Student: A phenylalanine on a strand, with a tyrosine right behind it, catches my eye on this target, the epsilon subunit of ATP synthase F1 from a Mycoplasmatota bacterium. The binder is a nanobody. These are the two starting sequences, each numbered straight along its chain.

Target: MLTKNTTHLKITVPNGIFYEGDVEIVTLKTPSGYIGIQKGRSPLFSSIEIGVLTIGHSTDDNHIKCYIGGGLVYVEKDKVNIITDDIINIDNIDISRAQKDKENIEMVLSNNKDTIDILKLETKLKKTLYRIQSYNLYKKQ

Starting binder: QVQLQESGGGLVQAGGSLRLSCAASGSISSIYQMTWYRQAPGKQREWVATMYSNGNTEYASSVEGRFTLSRDNAKNTVYLQMNSLKPEDTAVYYCNLWDRGRQYWGQGTQVTVSS

The two are predicted to dock like this:
Amino acid sequence: MLTKNTTHLKITVPNGIFYEGDVEIVTLKTPSGYIGIQKGRSPLFSSIEIGVLTIGHSTDDNHIKCYIGGGLVYVEKDKVNIITDDIINIDNIDISRAQKDKENIEMVLSNNKDTIDILKLETKLKKTLYRIQSYNLYKKQ
Amino acid sequence: QVQLQESGGGLVQAGGSLRLSCAASGSISSIYQMTWYRQAPGKQREWVATMYSNGNTEYASSVEGRFTLSRDNAKNTVYLQMNSLKPEDTAVYYCNLWDRGRQYWGQGTQVTVSS
């Protein structure tokens, strides 16, 4: 029997659990840069930057890549907990809808500054652009 | 090892219906989520629909309102009911399963919609 070198990953979203399971590695972006979290990682609490979250080794053809638009990660004994309101498997991105969302946000930003929260719209645009970019980079098949 | 078997594809006239099945067999911990993708000739594979482990569903905008997911947990099978089919729906349809940090693919089933 081979020893499994896994940690328990739980990704929680407002509607429940996005993903839960024993994984060899999860890779995500923190303020300090991208980190890989494996079994035996020291306790960690950090924010998650907009970027790509990878489940499994990047050299494994069966790895899973997700866009993640922020959140929190905390690592405890044999567990990795992620809480986010903005995550999607890159293979599940509806690119036509994402492009339409980009165009709508750009139109609102360019027409008038009637909205109270221009920073909120700019943040939404940044997330939308990252989502499109991630799709184009990892779905070029 | 997890194995996925798609079935239910075929030739249908525009406006018709098909029901695709994806049956999972082998040693699975549970069905965390199953996803349908499709790939038309000369095009990239595109996402169609996902059933999450909690039973929630999401659909691509191109199929929303026409396609419906359902699940039979006793048979470890997810169904894709495809109504109001269009020639643009012609593709090989693949199922995909996430289990224990890995994804698994079926071999695909052909759907052809004639005008």

What does the nanobody do with that aromatic pair?

Tutor: The pair is Phe18 and Tyr19. In the starting model, the binder's Trp98, in CDR3, lies against both, and its Tyr52, in CDR2, covers Phe18. Further along, the binder's Thr50 hydrogen-bonds to the target's Asn92, and its Glu64 forms a salt bridge with the target's Arg97. Structures and binding verdicts alike are computed here, judged from modelled complexes; nothing has been measured.

Student: Start with Gly101 in CDR3, whose backbone hydrogen-bonds to the target's Tyr19. Does G101N improve the binder's affinity for the target?

Tutor: No, predicted affinity is about steady, so the starting design remains the running best. Asn101 packs on Tyr19, and its side chain hydrogen-bonds to the backbone of the target's Asp22. Elsewhere, Tyr52 moves from Phe18 to Asn15, and the binder's Gln103 loses its packing on Asn62 and its hydrogen bond to the His63 backbone. The new polar contacts probably just offset those losses.

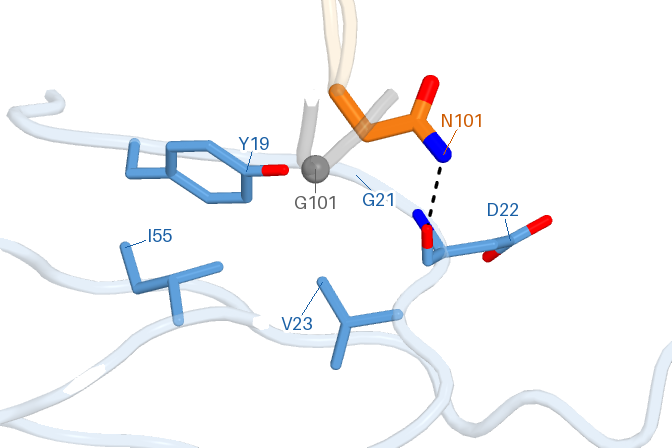
G101N in close-up, with the old side chain gray, the new one orange and target residues including Tyr19 and Asp22 blue. Only one of the repeated predictions is pictured each time, with dashes for its possible hydrogen bonds; the description keeps to bonds found in a majority of the models.

Student: Next, a triple: Y52F/D99E/R102Y. Tyr52 covers Phe18, while Asp99 and Arg102, both in CDR3, make only slight contacts, Asp99 with Tyr19 and Arg102 with Asp60, Asn62 and Ile64. What's the verdict?

Tutor: Unfavourable, with much weaker binding predicted, and the starting design stays in place. The model no longer places this variant reliably on the target, so there are no new contacts to compare. Phe52 would keep the aromatic ring and lose only the hydroxyl, but with three replacements made together, the blame can't be assigned.

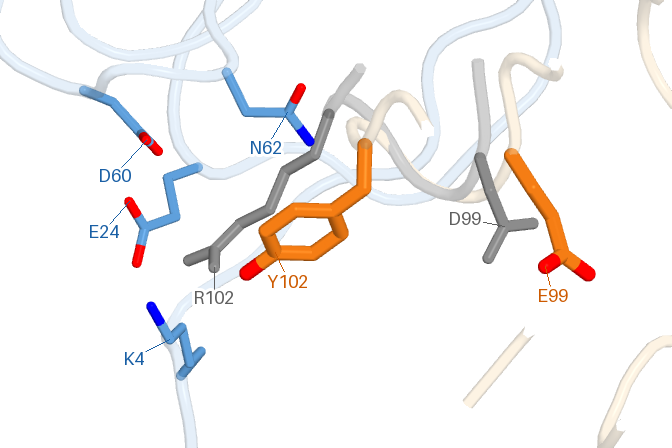
R102Y and D99E in close-up, with the target's Lys4, Glu24, Asp60 and Asn62.

Student: Then take position 52 alone. Summarise the binding consequence of Y52R, which puts a long, positively charged chain where the ring faces Phe18.

Tutor: Sharply reduced binding is predicted, and the replacement is dropped. Again the model gives no trustworthy placement. Phe18 is a nonpolar aromatic surface, so a likely reason is that arginine's charge is a poor substitute for tyrosine's ring.

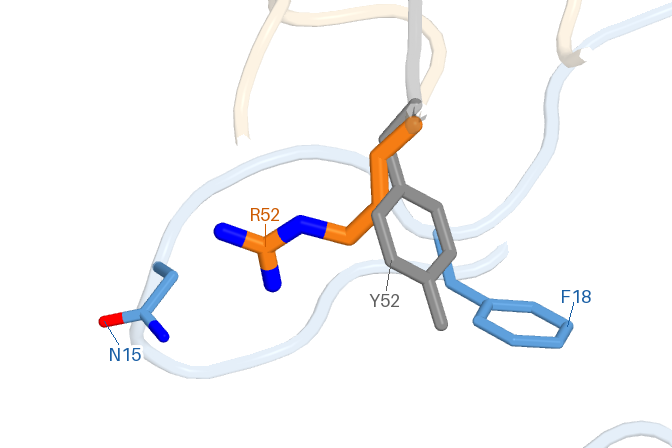
Y52R laid onto the earlier design's pose, with the target's Asn15 and Phe18.

Student: Thr50, at the start of CDR2, hydrogen-bonds to the target's Asn92. What's the binding outcome of T50M?

Tutor: A large predicted reduction, so threonine stays. The complex isn't modelled with any confidence. Methionine is bigger and has no hydroxyl, so it can't replace threonine's side-chain hydrogen bond to the polar Asn92, which probably matters here.

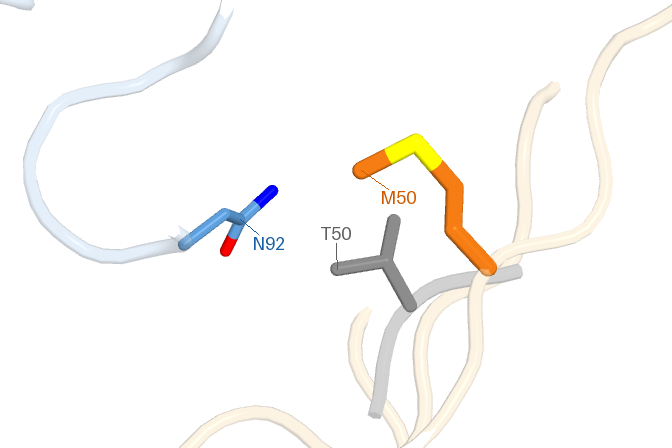
T50M in close-up, with the target's Asn92.

Student: Arg100, in CDR3, only grazes the target's Tyr19 and Asp22. Does R100A improve affinity?

Tutor: Yes, predicted affinity improves, and R100A becomes the running best. Ala100 makes no lasting contact with the target, so the contacts don't show where the gain comes from. One inference is that a long, charged chain with so little to hold was more burden than help.

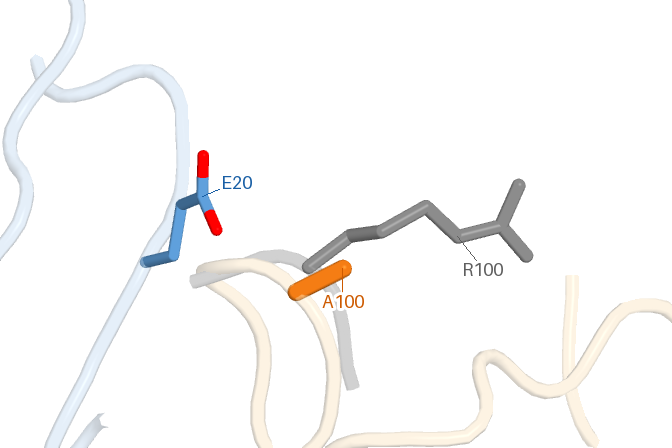
R100A, with the old binder laid onto the new pose, beside the target's Glu20.

Student: On that background comes Q33V/T35N/N54Q. Gln33, in CDR1, has a side-chain hydrogen bond to the Phe18 backbone. Thr35, also in CDR1, sits lightly by Asn92, and Asn54, in CDR2, by Asn15. What's the verdict?

Tutor: Unfavourable: much weaker binding is predicted, and the R100A design is kept. No reliable pose survives. Valine's nonpolar side chain can't make the hydrogen bond that Gln33 made, which may contribute, but the other two replacements can't be cleared.

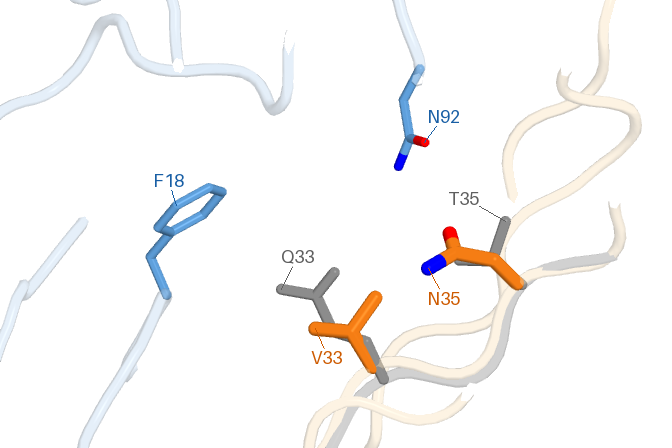
Q33V and T35N laid onto the earlier design's pose, with the target's Phe18 and Asn92.

Student: Now a CDR3 triple, W98T/A100Y/G101F. Trp98 lies over Phe18, Tyr19, Ile64 and Asn89; Ala100 touches nothing steadily; Gly101 gives its backbone hydrogen bond to Tyr19. Summarise the consequence.

Tutor: Greatly reduced binding is predicted, and the running best is unchanged. The model can't settle on a placement. Threonine is far too small to cover what tryptophan covers, a plausible part of the loss, though two bulky rings arrive at the same time and the three effects can't be separated.

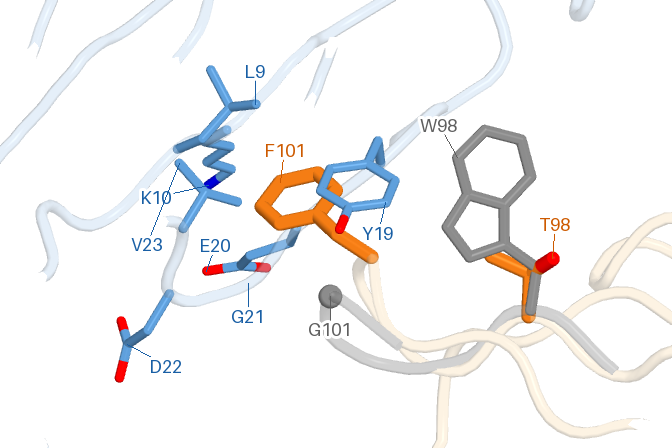
G101F and W98T laid onto the earlier design's pose, with target residues including Tyr19, Glu20 and Asp22.

Student: Back to position 33 by itself. What's the binding outcome of Q33N, which keeps the amide on a shorter chain?

Tutor: A reduction, by the prediction, though not a collapse; Gln33 stays. Asn33 still hydrogen-bonds through its side chain to the Phe18 backbone, so the contact at this position doesn't explain the loss.

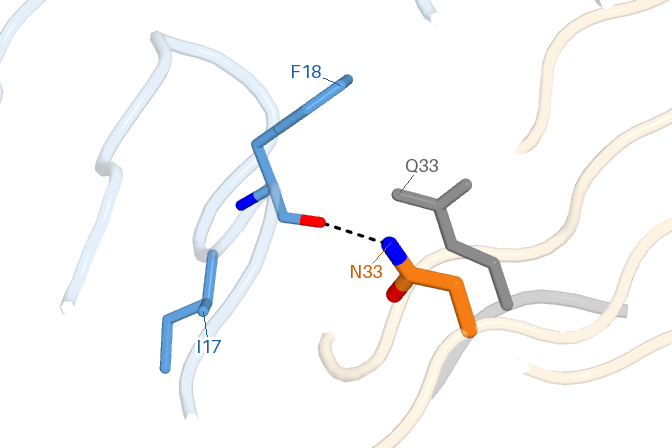
Q33N in close-up, with the target's Ile17 and Phe18.

Student: Gln103, near the end of CDR3, packs on the target's Ile64 in the running best. Would Q103W improve affinity?

Tutor: No, predicted affinity drops steeply, and the glutamine is retained. The variant has no dependable pose. Tryptophan could in principle suit a nonpolar isoleucine, so the trouble may be its bulk in a spot that holds a slimmer, polar side chain.

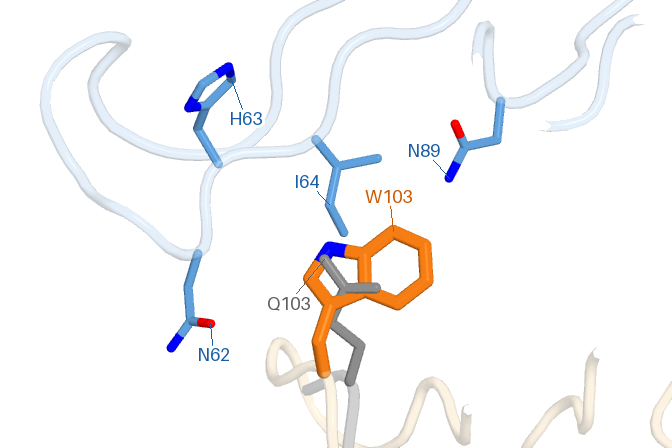
Q103W in close-up, with the target's Asn62, His63, Ile64 and Asn89.

Student: What's the verdict on A100N/G101I/R102S? In the running best, Ala100 has no steady partner, Gly101 has its backbone hydrogen bond to Tyr19, and Arg102 brushes Tyr19.

Tutor: Unfavourable, with far weaker binding predicted, so nothing is carried forward. The pose is lost to the model. Isoleucine adds nonpolar bulk where glycine had no side chain, which might disturb the loop, but this group doesn't isolate it.

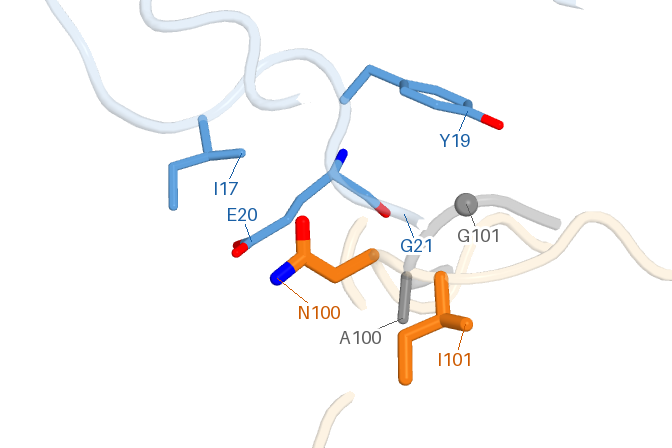
G101I and A100N laid onto the earlier design's pose, with the target's Ile17, Tyr19, Glu20 and Gly21.

Student: Another group in the same loop leaves Gly101 alone: D99G/A100N/R102N. Asp99 and Ala100 have no steady contact, and Arg102 has its slight one with Tyr19. Summarise the consequence.

Tutor: Enhanced binding is predicted, and this triple becomes the running best. The replaced positions touch the target no more than before. The gains are elsewhere: the binder's Tyr32 now packs on Ile17 and its Tyr37 on Asn92, which may be part of the reason. The three replacements share the credit. A100N was also in the previous, failed group, so its presence alone doesn't doom a design.

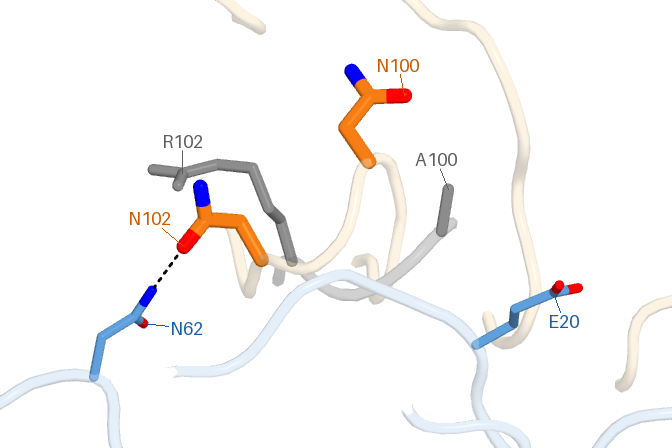
R102N and A100N in close-up, with the target's Glu20 and Asn62.

Student: What's the binding outcome of T35R/S53L/G101L on this new background? Thr35 is lightly placed by Asn92, Ser53, in CDR2, by Ile17, and Gly101 still reaches Tyr19 through its backbone.

Tutor: A large predicted reduction, and the running best holds. No credible complex emerges. All three side chains grow considerably, so crowding is a reasonable suspicion, but it can't be pinned to one position.

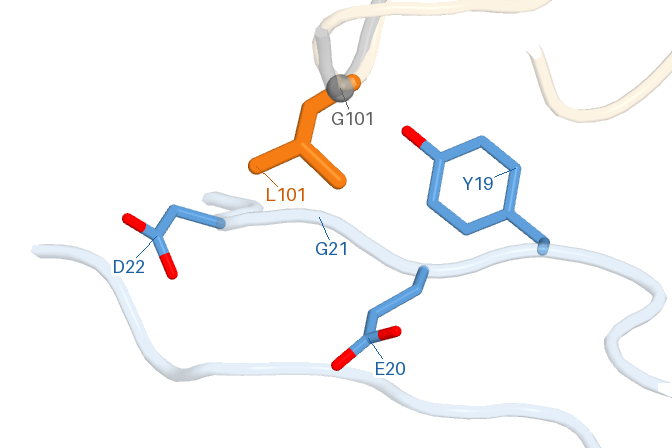
G101L laid onto the earlier design's pose, with the target's Tyr19, Glu20, Gly21 and Asp22.

Student: Position 33 comes up again, now with Gly99, Asn100 and Asn102 in CDR3. Does Q33N improve affinity here?

Tutor: Yes, predicted affinity improves, and Q33N joins the running best. The hydrogen bond to the Phe18 backbone is kept once more. Around it, Tyr52 packs on Phe18, Gln44 hydrogen-bonds to the target's Gln141, and Asn56 does so to the Asn15 backbone, while Tyr32 loses Ile17 and Glu20. Those gains probably outweigh the losses. The same replacement looked harmful before the loop changed, so its effect seems to depend on its surroundings.

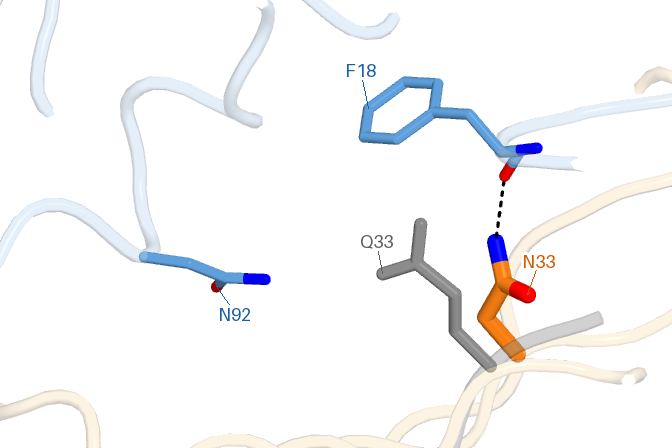
Q33N in the new background, with the target's Phe18 and Asn92.

Student: What's the verdict on T35N/Y52G/Y59K? Thr35 is still lightly beside Asn92, Tyr52 covers Phe18, and Tyr59, in CDR2, hydrogen-bonds to Arg97 through its backbone.

Tutor: Unfavourable, with much weaker binding predicted; all three are discarded. The model has no firm pose to offer. Glycine has no side chain to cover Phe18, a likely contributor that agrees with the failure of Y52R, but the other two changes may matter too.

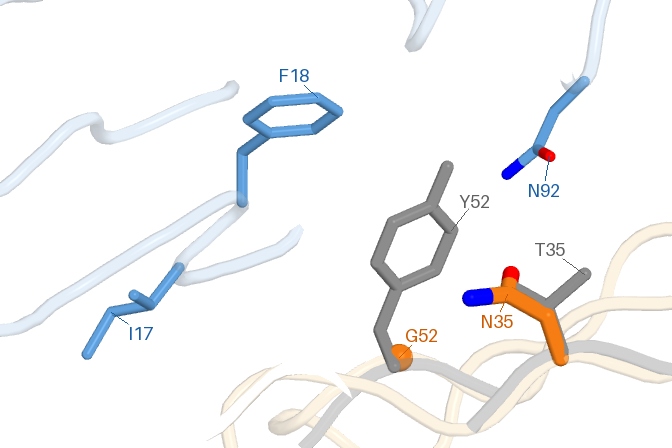
Y52G and T35N laid onto the earlier design's pose, with the target's Ile17, Phe18 and Asn92.

Student: In the running best, Gln103 both hydrogen-bonds to the His63 backbone and packs on Ile64. Summarise the consequence of Q103Y.

Tutor: Severely reduced binding is predicted, and glutamine stays. Tyr103 only skims Ile64, Asn89 and Asp91, and the whole pose shifts. Hydrogen bonds disappear from Asn33 to Phe18, Gln44 to Gln141 and Thr50 to Asn92. As with tryptophan, a bulky ring seems a poor fit here.

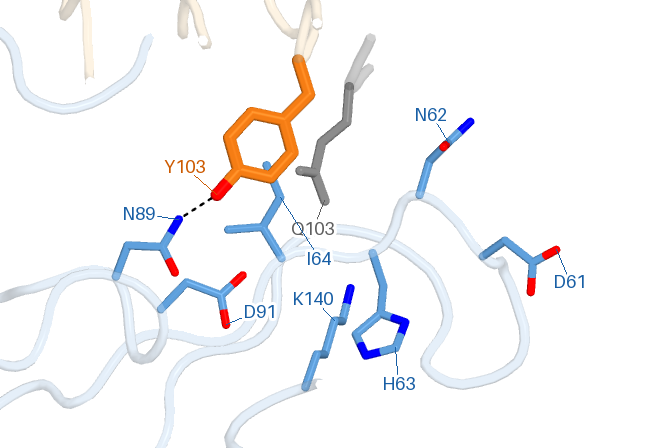
Q103Y in close-up, with target residues including His63, Ile64, Asn89 and Asp91.

Student: So which design finishes on top, and how does it differ from the start?

Tutor: The one that gained Q33N on the altered loop. It carries Q33N/D99G/R100N/R102N relative to the start, and its binding is predicted to be far better.

Final binder: QVQLQESGGGLVQAGGSLRLSCAASGSISSIYNMTWYRQAPGKQREWVATMYSNGNTEYASSVEGRFTLSRDNAKNTVYLQMNSLKPEDTAVYYCNLWGNGNQYWGQGTQVTVSS

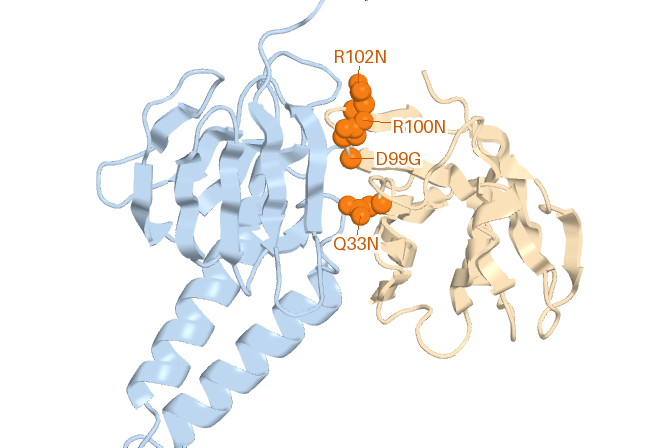
The whole final complex, with the target pale blue, the binder pale orange and the side chains that differ from the start shown as orange spheres.

Student: What, then, does this target want from a binder?

Tutor: The predictions favor an aromatic side chain at 52 to cover Phe18; arginine fails there alone, and glycine fails in a group. Trp98 spans Phe18, Tyr19, Ile64 and Asn89, and is best kept large and aromatic, though its loss was tried only alongside other changes. Position 50 wants a small side chain that can hydrogen-bond to Asn92, not methionine. Position 103 wants glutamine, for His63 and Ile64; tryptophan and tyrosine each fail alone.

Position 33 suits an amide that reaches the Phe18 backbone, with asparagine preferred only once the loop has changed. At 100, losing the arginine helps, and asparagine is accepted within a successful group. At 101, glycine is the safe choice: asparagine is neutral, while phenylalanine, isoleucine and leucine appear only in failed groups, so suspicion of bulk there stays unproven.

The framework matters too. Glu64 pairs with Arg97, and Tyr37, Trp47 and Ser61 hold the stretch from Asp91 to Asp94. None of these was varied, so keeping them is prudent rather than proven. What to avoid is bulk at 103, charge in place of the ring at 52, and reading a failed group as a verdict on each of its members.